Interviewer: The target is bacterial large ribosomal subunit protein bL9: MRVILLQDIKGLGKKFDVKEVKSGYARNFLLPKNLAKIATEKSIKEIERQKTIVRKRIENLKEAREAIAEKLKEKEFHFYVEVGEHQEVFGSITKDDVKRAIKDFITFLPPDLEKEILKKIKIDSNRTLKTLGEHLVEVNLGEGLEFQIKAILNQKALNNG

The starting nanobody, numbered sequentially, is: QVQLVESGGGLVQPGGSLRLSCAASGFTLSDYDMGWFRQDPGKEREFVAALRKSDGSTAYADSVKGRFTISRDNAKNTLYLQMNNPKPEDTAVYYCARFFSLSGKPWSIAVAYWGQGTQVTVSS

The predicted pose of the binder on its target:
């Protein structure tokens, strides 16, 4: 019996694969649990339509990611921090702090797009930011989109707050 | 779409007064920490005043304390900076900012959103 997998199944195949399986396995396990559907000409055409929708969504996400990368390349993120005796930044600015600032910047996005972009975002964190002034930080949005942003660390001037 | 639009800048005489406005759109202003920063050409933006979302507490740079007042009008979704007794050293581009405190570092802040800025010139 030929079936179309509706999800990745370990040891059998990936979502949307057409697999030949024993009829008992399909009838008593895969089909009742909605892990697969019978591979007919109609169901294969339906799956091809779903594949097209998924591909178009992936392309739209890629285009959105590239557009956001253009906005981020020119973006300066300002941090206002206290400094220690040797002008080192107290507590330093970490990759998580930079990621938080980027997340705050993209909060204008629909939640599903925001979630997908943040899921793949990587910040080069070989070192924390410990000195005042401009720092170039490497950002990767996935899919080969790498660029630099500016993290500008300023001394906090608040005296009564 | 988050947007901050400053207005009310211009020429003012020492000892006079000026009120800057910042119209916010795309978010509710009272849900965020807001502030005013200023910048001379070729220098970094410096803090001027802050208004906390939680309790409405304010903070000021020493150079403006007692002369400037930050406030908001929630019905108009607008932030203000009242500049009394301005001095020539207050001449700068003034920026409205939405900021937040860093997790685990409440004494440190980050700014991701700025307005376009409004020029204030204090002449003799």

Designer: Every structure and binding verdict here is a prediction, untested by experiment.

Interviewer: The first round changes the nanobody's threonine 58 to glutamine, alanine 59 to valine, serine 108 to threonine and isoleucine 109 to valine. What is the consequence?

Designer: Reduced predicted binding, so the starting design remains the incumbent. In CDR2, position 58 has no steady contact either way, while Val59 only grazes target Gly161, where alanine packed. The CDR3 replacements keep their contacts, but framework Arg45 loses its backbone hydrogen bond to target Tyr80.

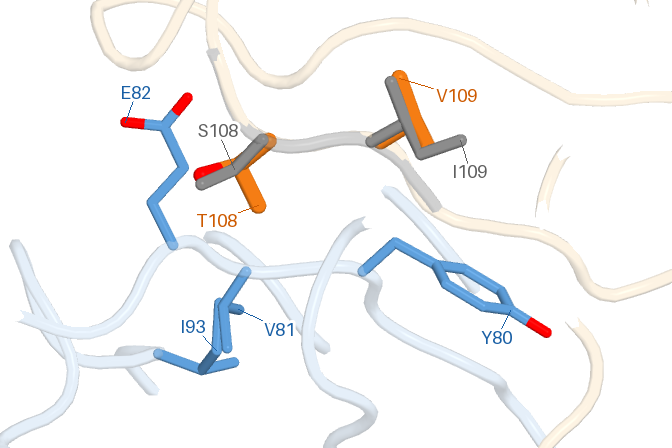
Isoleucine 109 to valine and serine 108 to threonine near target Tyr80 and Val81, with old side chains gray, new ones orange and the target blue. Here and below, any dashes link polar atoms that lie close in one sampled model; the text follows the consensus of the predictions, so the two can differ.

Interviewer: With threonine 58 to phenylalanine, phenylalanine 100 to aspartate, tryptophan 107 to tyrosine and alanine 112 to glycine, is binding stronger or weaker?

Designer: Much weaker in the prediction, with no reliable binding arrangement. The incumbent's Phe100 lies against target Arg100, Ala101 and Asp104. Aspartate may sacrifice that broad surface and repel Asp104, though all four replacements are suspects.

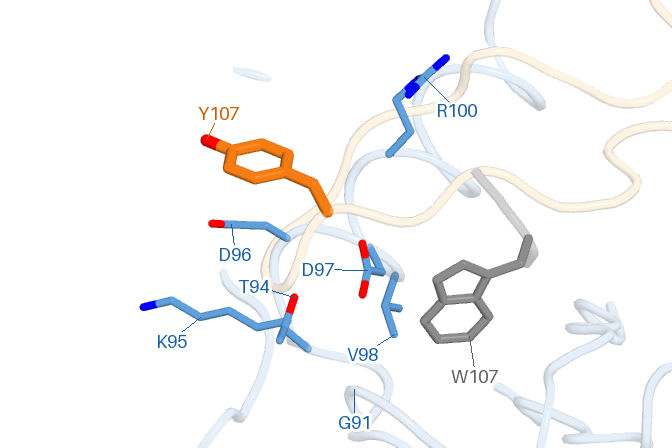
Tryptophan 107 to tyrosine, overlaid on the incumbent's pose, with target Gly91, Thr94 and Asp97.

Interviewer: Do serine 103 to aspartate and alanine 112 to tyrosine gain affinity?

Designer: No, predicted affinity falls sharply, and the placement becomes uncertain. Ser103 hardly meets the target, but Ala112 nestles against target Phe77 and Phe105, where a tyrosine ring may not fit.

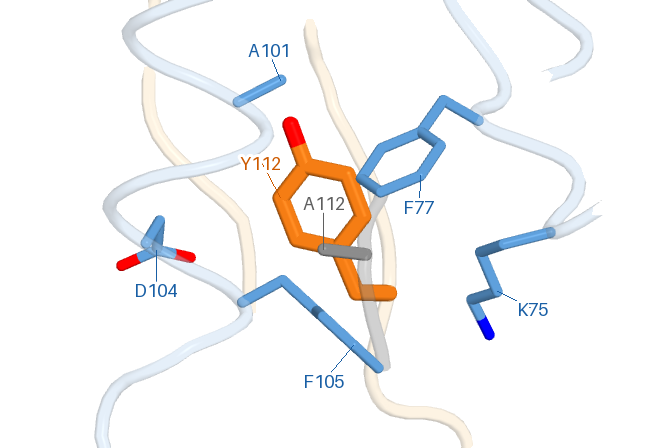
Alanine 112 to tyrosine beside target Phe77 and Phe105.

Interviewer: Should lysine 105 to histidine and serine 108 to threonine go into affinity maturation?

Designer: No, they are expected to undermine binding, and no dependable pose emerges. Lys105 forms a salt bridge with target Asp97, which a shorter, mostly neutral histidine probably cannot keep. Threonine also adds a branch beside target Val81, so the cause is unresolved.

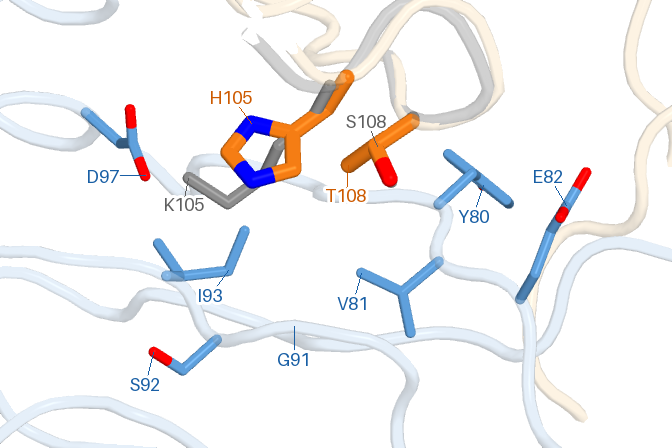
Serine 108 to threonine and lysine 105 to histidine near target Val81 and Asp97.

Interviewer: What follows from lysine 105 to arginine, isoleucine 109 to lysine, alanine 110 to glutamine and tyrosine 113 to valine?

Designer: Greatly reduced predicted binding, without a trustworthy pose. Ile109 pairs backbones with target Tyr80 and packs against it, Ala110 rests on target Phe79, and Tyr113 on target Phe105. Long polar side chains at 109 and 110 plausibly suit those rings poorly.

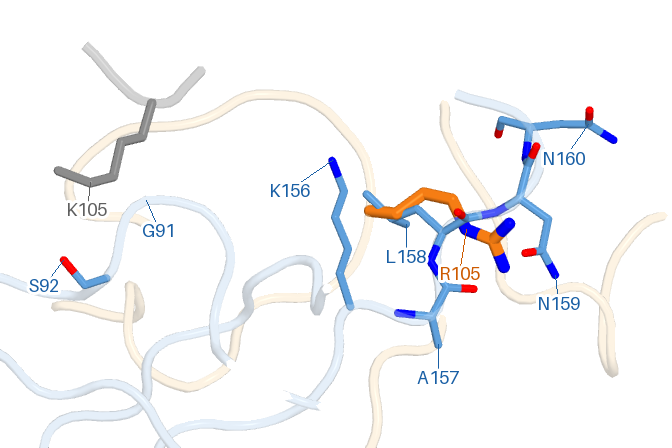
Lysine 105 to arginine, overlaid on the incumbent's pose, with target Gly91, Ser92 and Lys156.

Interviewer: Is binding stronger or weaker with alanine 59 to proline, arginine 98 to glycine, isoleucine 109 to tryptophan and tyrosine 113 to tryptophan?

Designer: Far weaker, as modelled, and the docking is doubtful. Glycine cannot supply Arg98's links to target Asp104 and Thr107, and the tryptophans may crowd target Tyr80 and Phe105.

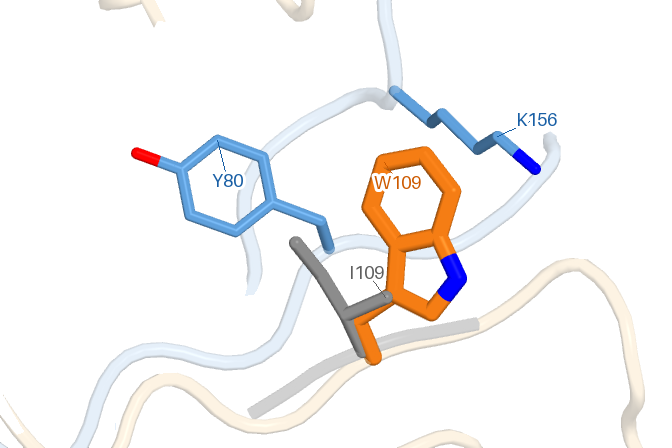
Isoleucine 109 to tryptophan near target Tyr80 and Lys156.

Interviewer: Are leucine 102 to lysine and isoleucine 109 to glutamate affinity gains?

Designer: No, computed affinity drops steeply, leaving no convincing complex. Leu102 touches target Phe79 and Asp97. Lysine might complement that aspartate, but both replacements put charge against aromatic rings, which is probably costly.

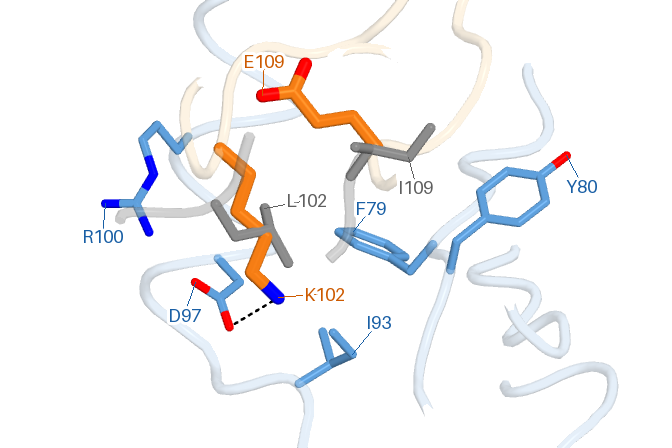
Leucine 102 to lysine and isoleucine 109 to glutamate near target Phe79, Tyr80 and Asp97.

Interviewer: Should we take up leucine 102 to aspartate and tyrosine 113 to tryptophan?

Designer: No, they seem to damage predicted binding badly, and the pose is unreliable. Aspartate would bring like charge toward target Asp97, while tryptophan could disturb Tyr113's packing and its hydrogen bond to the backbone of target Phe105.

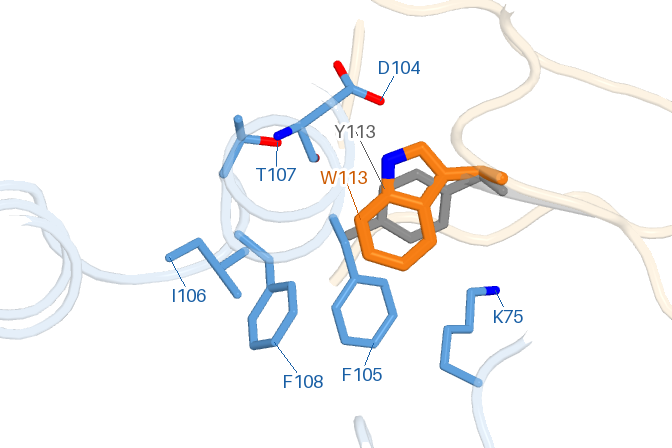
Tyrosine 113 to tryptophan, overlaid on the incumbent's pose, with target Asp104 and Phe105.

Interviewer: Summarise the effect of leucine 102 to methionine and alanine 112 to valine.

Designer: Enhanced predicted binding, making this the incumbent. Met102 keeps target Phe79 and Asp97 and also reaches Ile93. Val112 retains its backbone hydrogen bond to target Lys75 and adds Ala101 and Asp104 to its packing against Phe77 and Phe105. A flexible nonpolar chain and a modest enlargement seem to fill space better, though their contributions are inseparable.

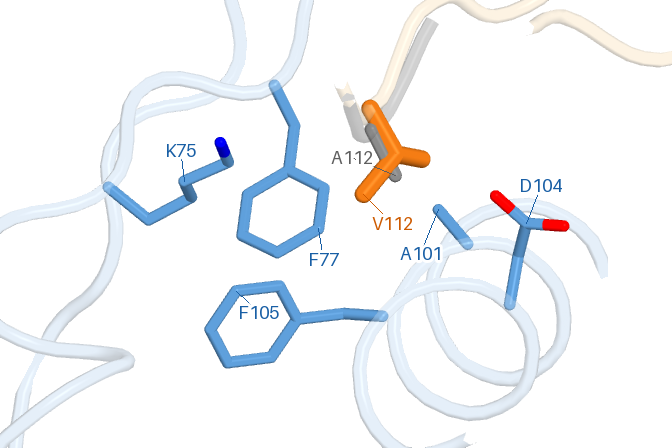
Alanine 112 to valine among target Phe77, Ala101, Asp104 and Phe105.

Interviewer: Do phenylalanine 100 to leucine and serine 108 to tryptophan strengthen or weaken binding?

Designer: They weaken it greatly in the prediction, and the placement is unclear. Leucine removes the ring lying on the target's helix. Ser108 only brushes target Tyr80, Val81 and Glu82, but there may be too little room for tryptophan.

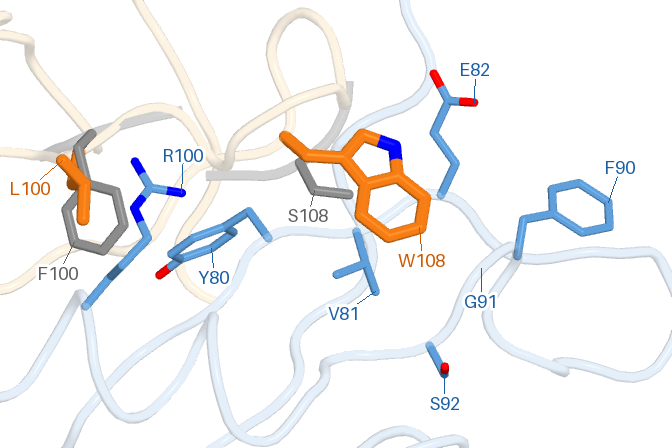
Serine 108 to tryptophan and phenylalanine 100 to leucine, with target Val81, Glu82 and Arg100.

Interviewer: Does phenylalanine 100 to leucine improve affinity alongside tyrosine 113 to methionine?

Designer: No, expected affinity is far lower, with no credible pose. Both replacements remove rings that cover the target's helix, around Ala101 and Phe105 respectively. Being hydrophobic may not be enough here.

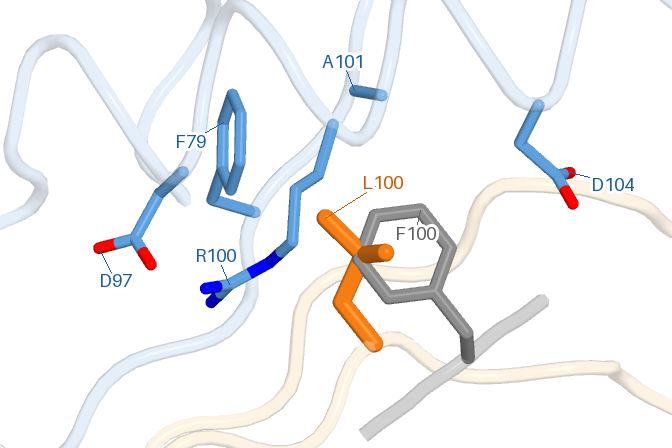
Phenylalanine 100 to leucine near target Arg100, Ala101 and Asp104.

Interviewer: Should tyrosine 32 to valine, arginine 98 to lysine, lysine 105 to phenylalanine and isoleucine 109 to valine go forward?

Designer: Yes, they boost predicted binding and all enter the incumbent. The contacts don't explain why. Val32, in CDR1, and the nanobody's Phe105 have no steady partners, the salt bridges to target Asp97 and Asp104 disappear, and Val112 loses target Phe77. Val109 does preserve the pairing and packing with target Tyr80. Those salt bridges appear dispensable in this combination.

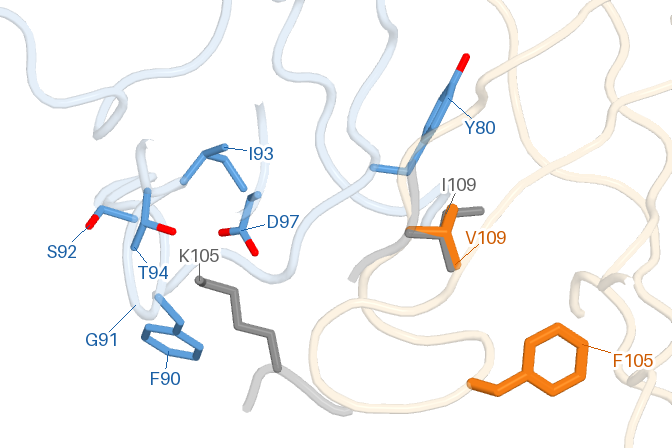
Isoleucine 109 to valine and lysine 105 to phenylalanine near target Tyr80, Phe90 and Asp97.

Interviewer: What results from serine 101 to glutamate and serine 108 to asparagine?

Designer: Improved predicted binding, so both join the incumbent. Asn108 keeps serine's packing on target Val81 and adds hydrogen bonds to target Lys156 and the backbones of Glu82 and Phe90. The nanobody's Phe105 now rests on target Glu82 too. Glu101, like serine, only skims target Arg100, so the amide, which both donates and accepts hydrogen bonds, is the likelier but unproven contributor.

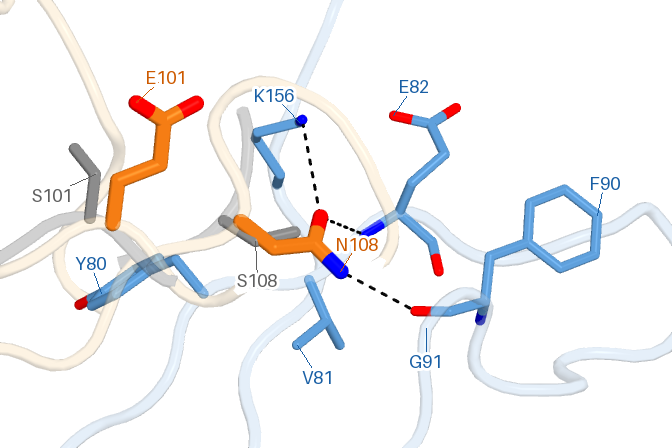
Serine 108 to asparagine and serine 101 to glutamate, with target Glu82, Phe90 and Lys156.

Interviewer: Is binding stronger or weaker after glycine 104 to tyrosine, phenylalanine 105 to tyrosine, alanine 110 to glycine and tyrosine 113 to histidine?

Designer: Much weaker by prediction, with no settled arrangement. Replacing Gly104, near target Gly91, may strain the loop, and position 105 gains a hydroxyl where it packs against target Glu82 and Phe90. The other replacements shrink side chains touching target Phe79 and Phe105.

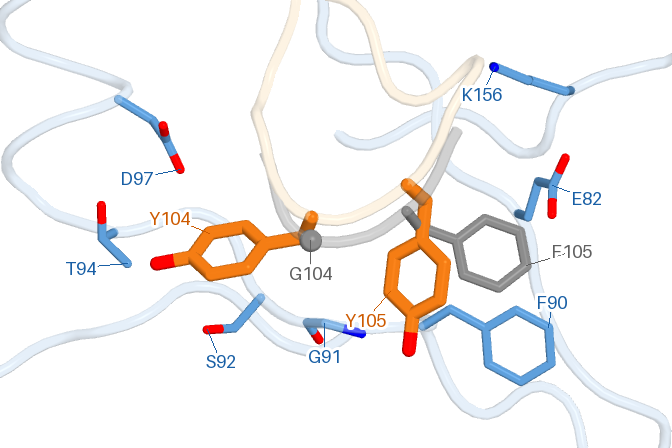
Phenylalanine 105 to tyrosine and glycine 104 to tyrosine near target Glu82, Phe90 and Gly91.

Interviewer: Do asparagine 108 to methionine and valine 112 to alanine raise affinity?

Designer: No, modelled affinity falls heavily, and the pose cannot be trusted. Methionine cannot reproduce the amide's hydrogen bonds, and alanine offers less surface to target Asp104 and Phe105.

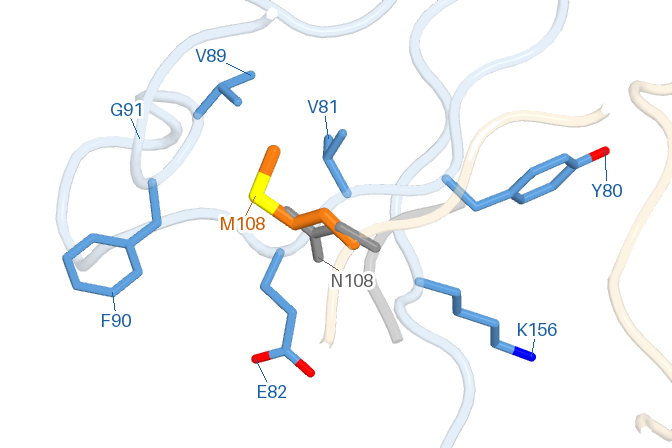
Asparagine 108 to methionine near target Glu82, Phe90 and Lys156.

Interviewer: Which design is best overall?

Designer: The one combining rounds nine, twelve and thirteen. It has a confidently modelled interface and is predicted to bind far better than the start: QVQLVESGGGLVQPGGSLRLSCAASGFTLSDVDMGWFRQDPGKEREFVAALRKSDGSTAYADSVKGRFTISRDNAKNTLYLQMNNPKPEDTAVYYCAKFFEMSGFPWNVAVVYWGQGTQVTVSS

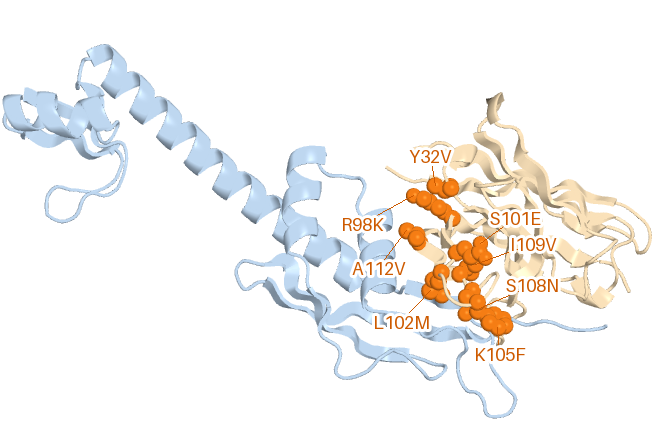
The final complex, with the target pale blue, the nanobody pale orange and changed side chains as orange spheres.

Interviewer: What does this target want from a binder?

Designer: The predictions favor a CDR3 that pairs backbones with target His78 and Tyr80 through Val111 and Val109, supported by framework Phe37, Arg45 and Trp114. They favor compact nonpolar residues at 109 through 112, methionine at 102 reaching target Phe79 and Ile93, and asparagine at 108 for hydrogen bonding. Phe100 and Tyr113 supply rings against the target's helix, and the nanobody's Phe105 covers target Glu82 and Phe90.

They argue against charge at 102 or 109, large rings at 108, 109 or 112, and replacing Phe100 or Tyr113. Since replacements always come in groups, each preference remains an inference.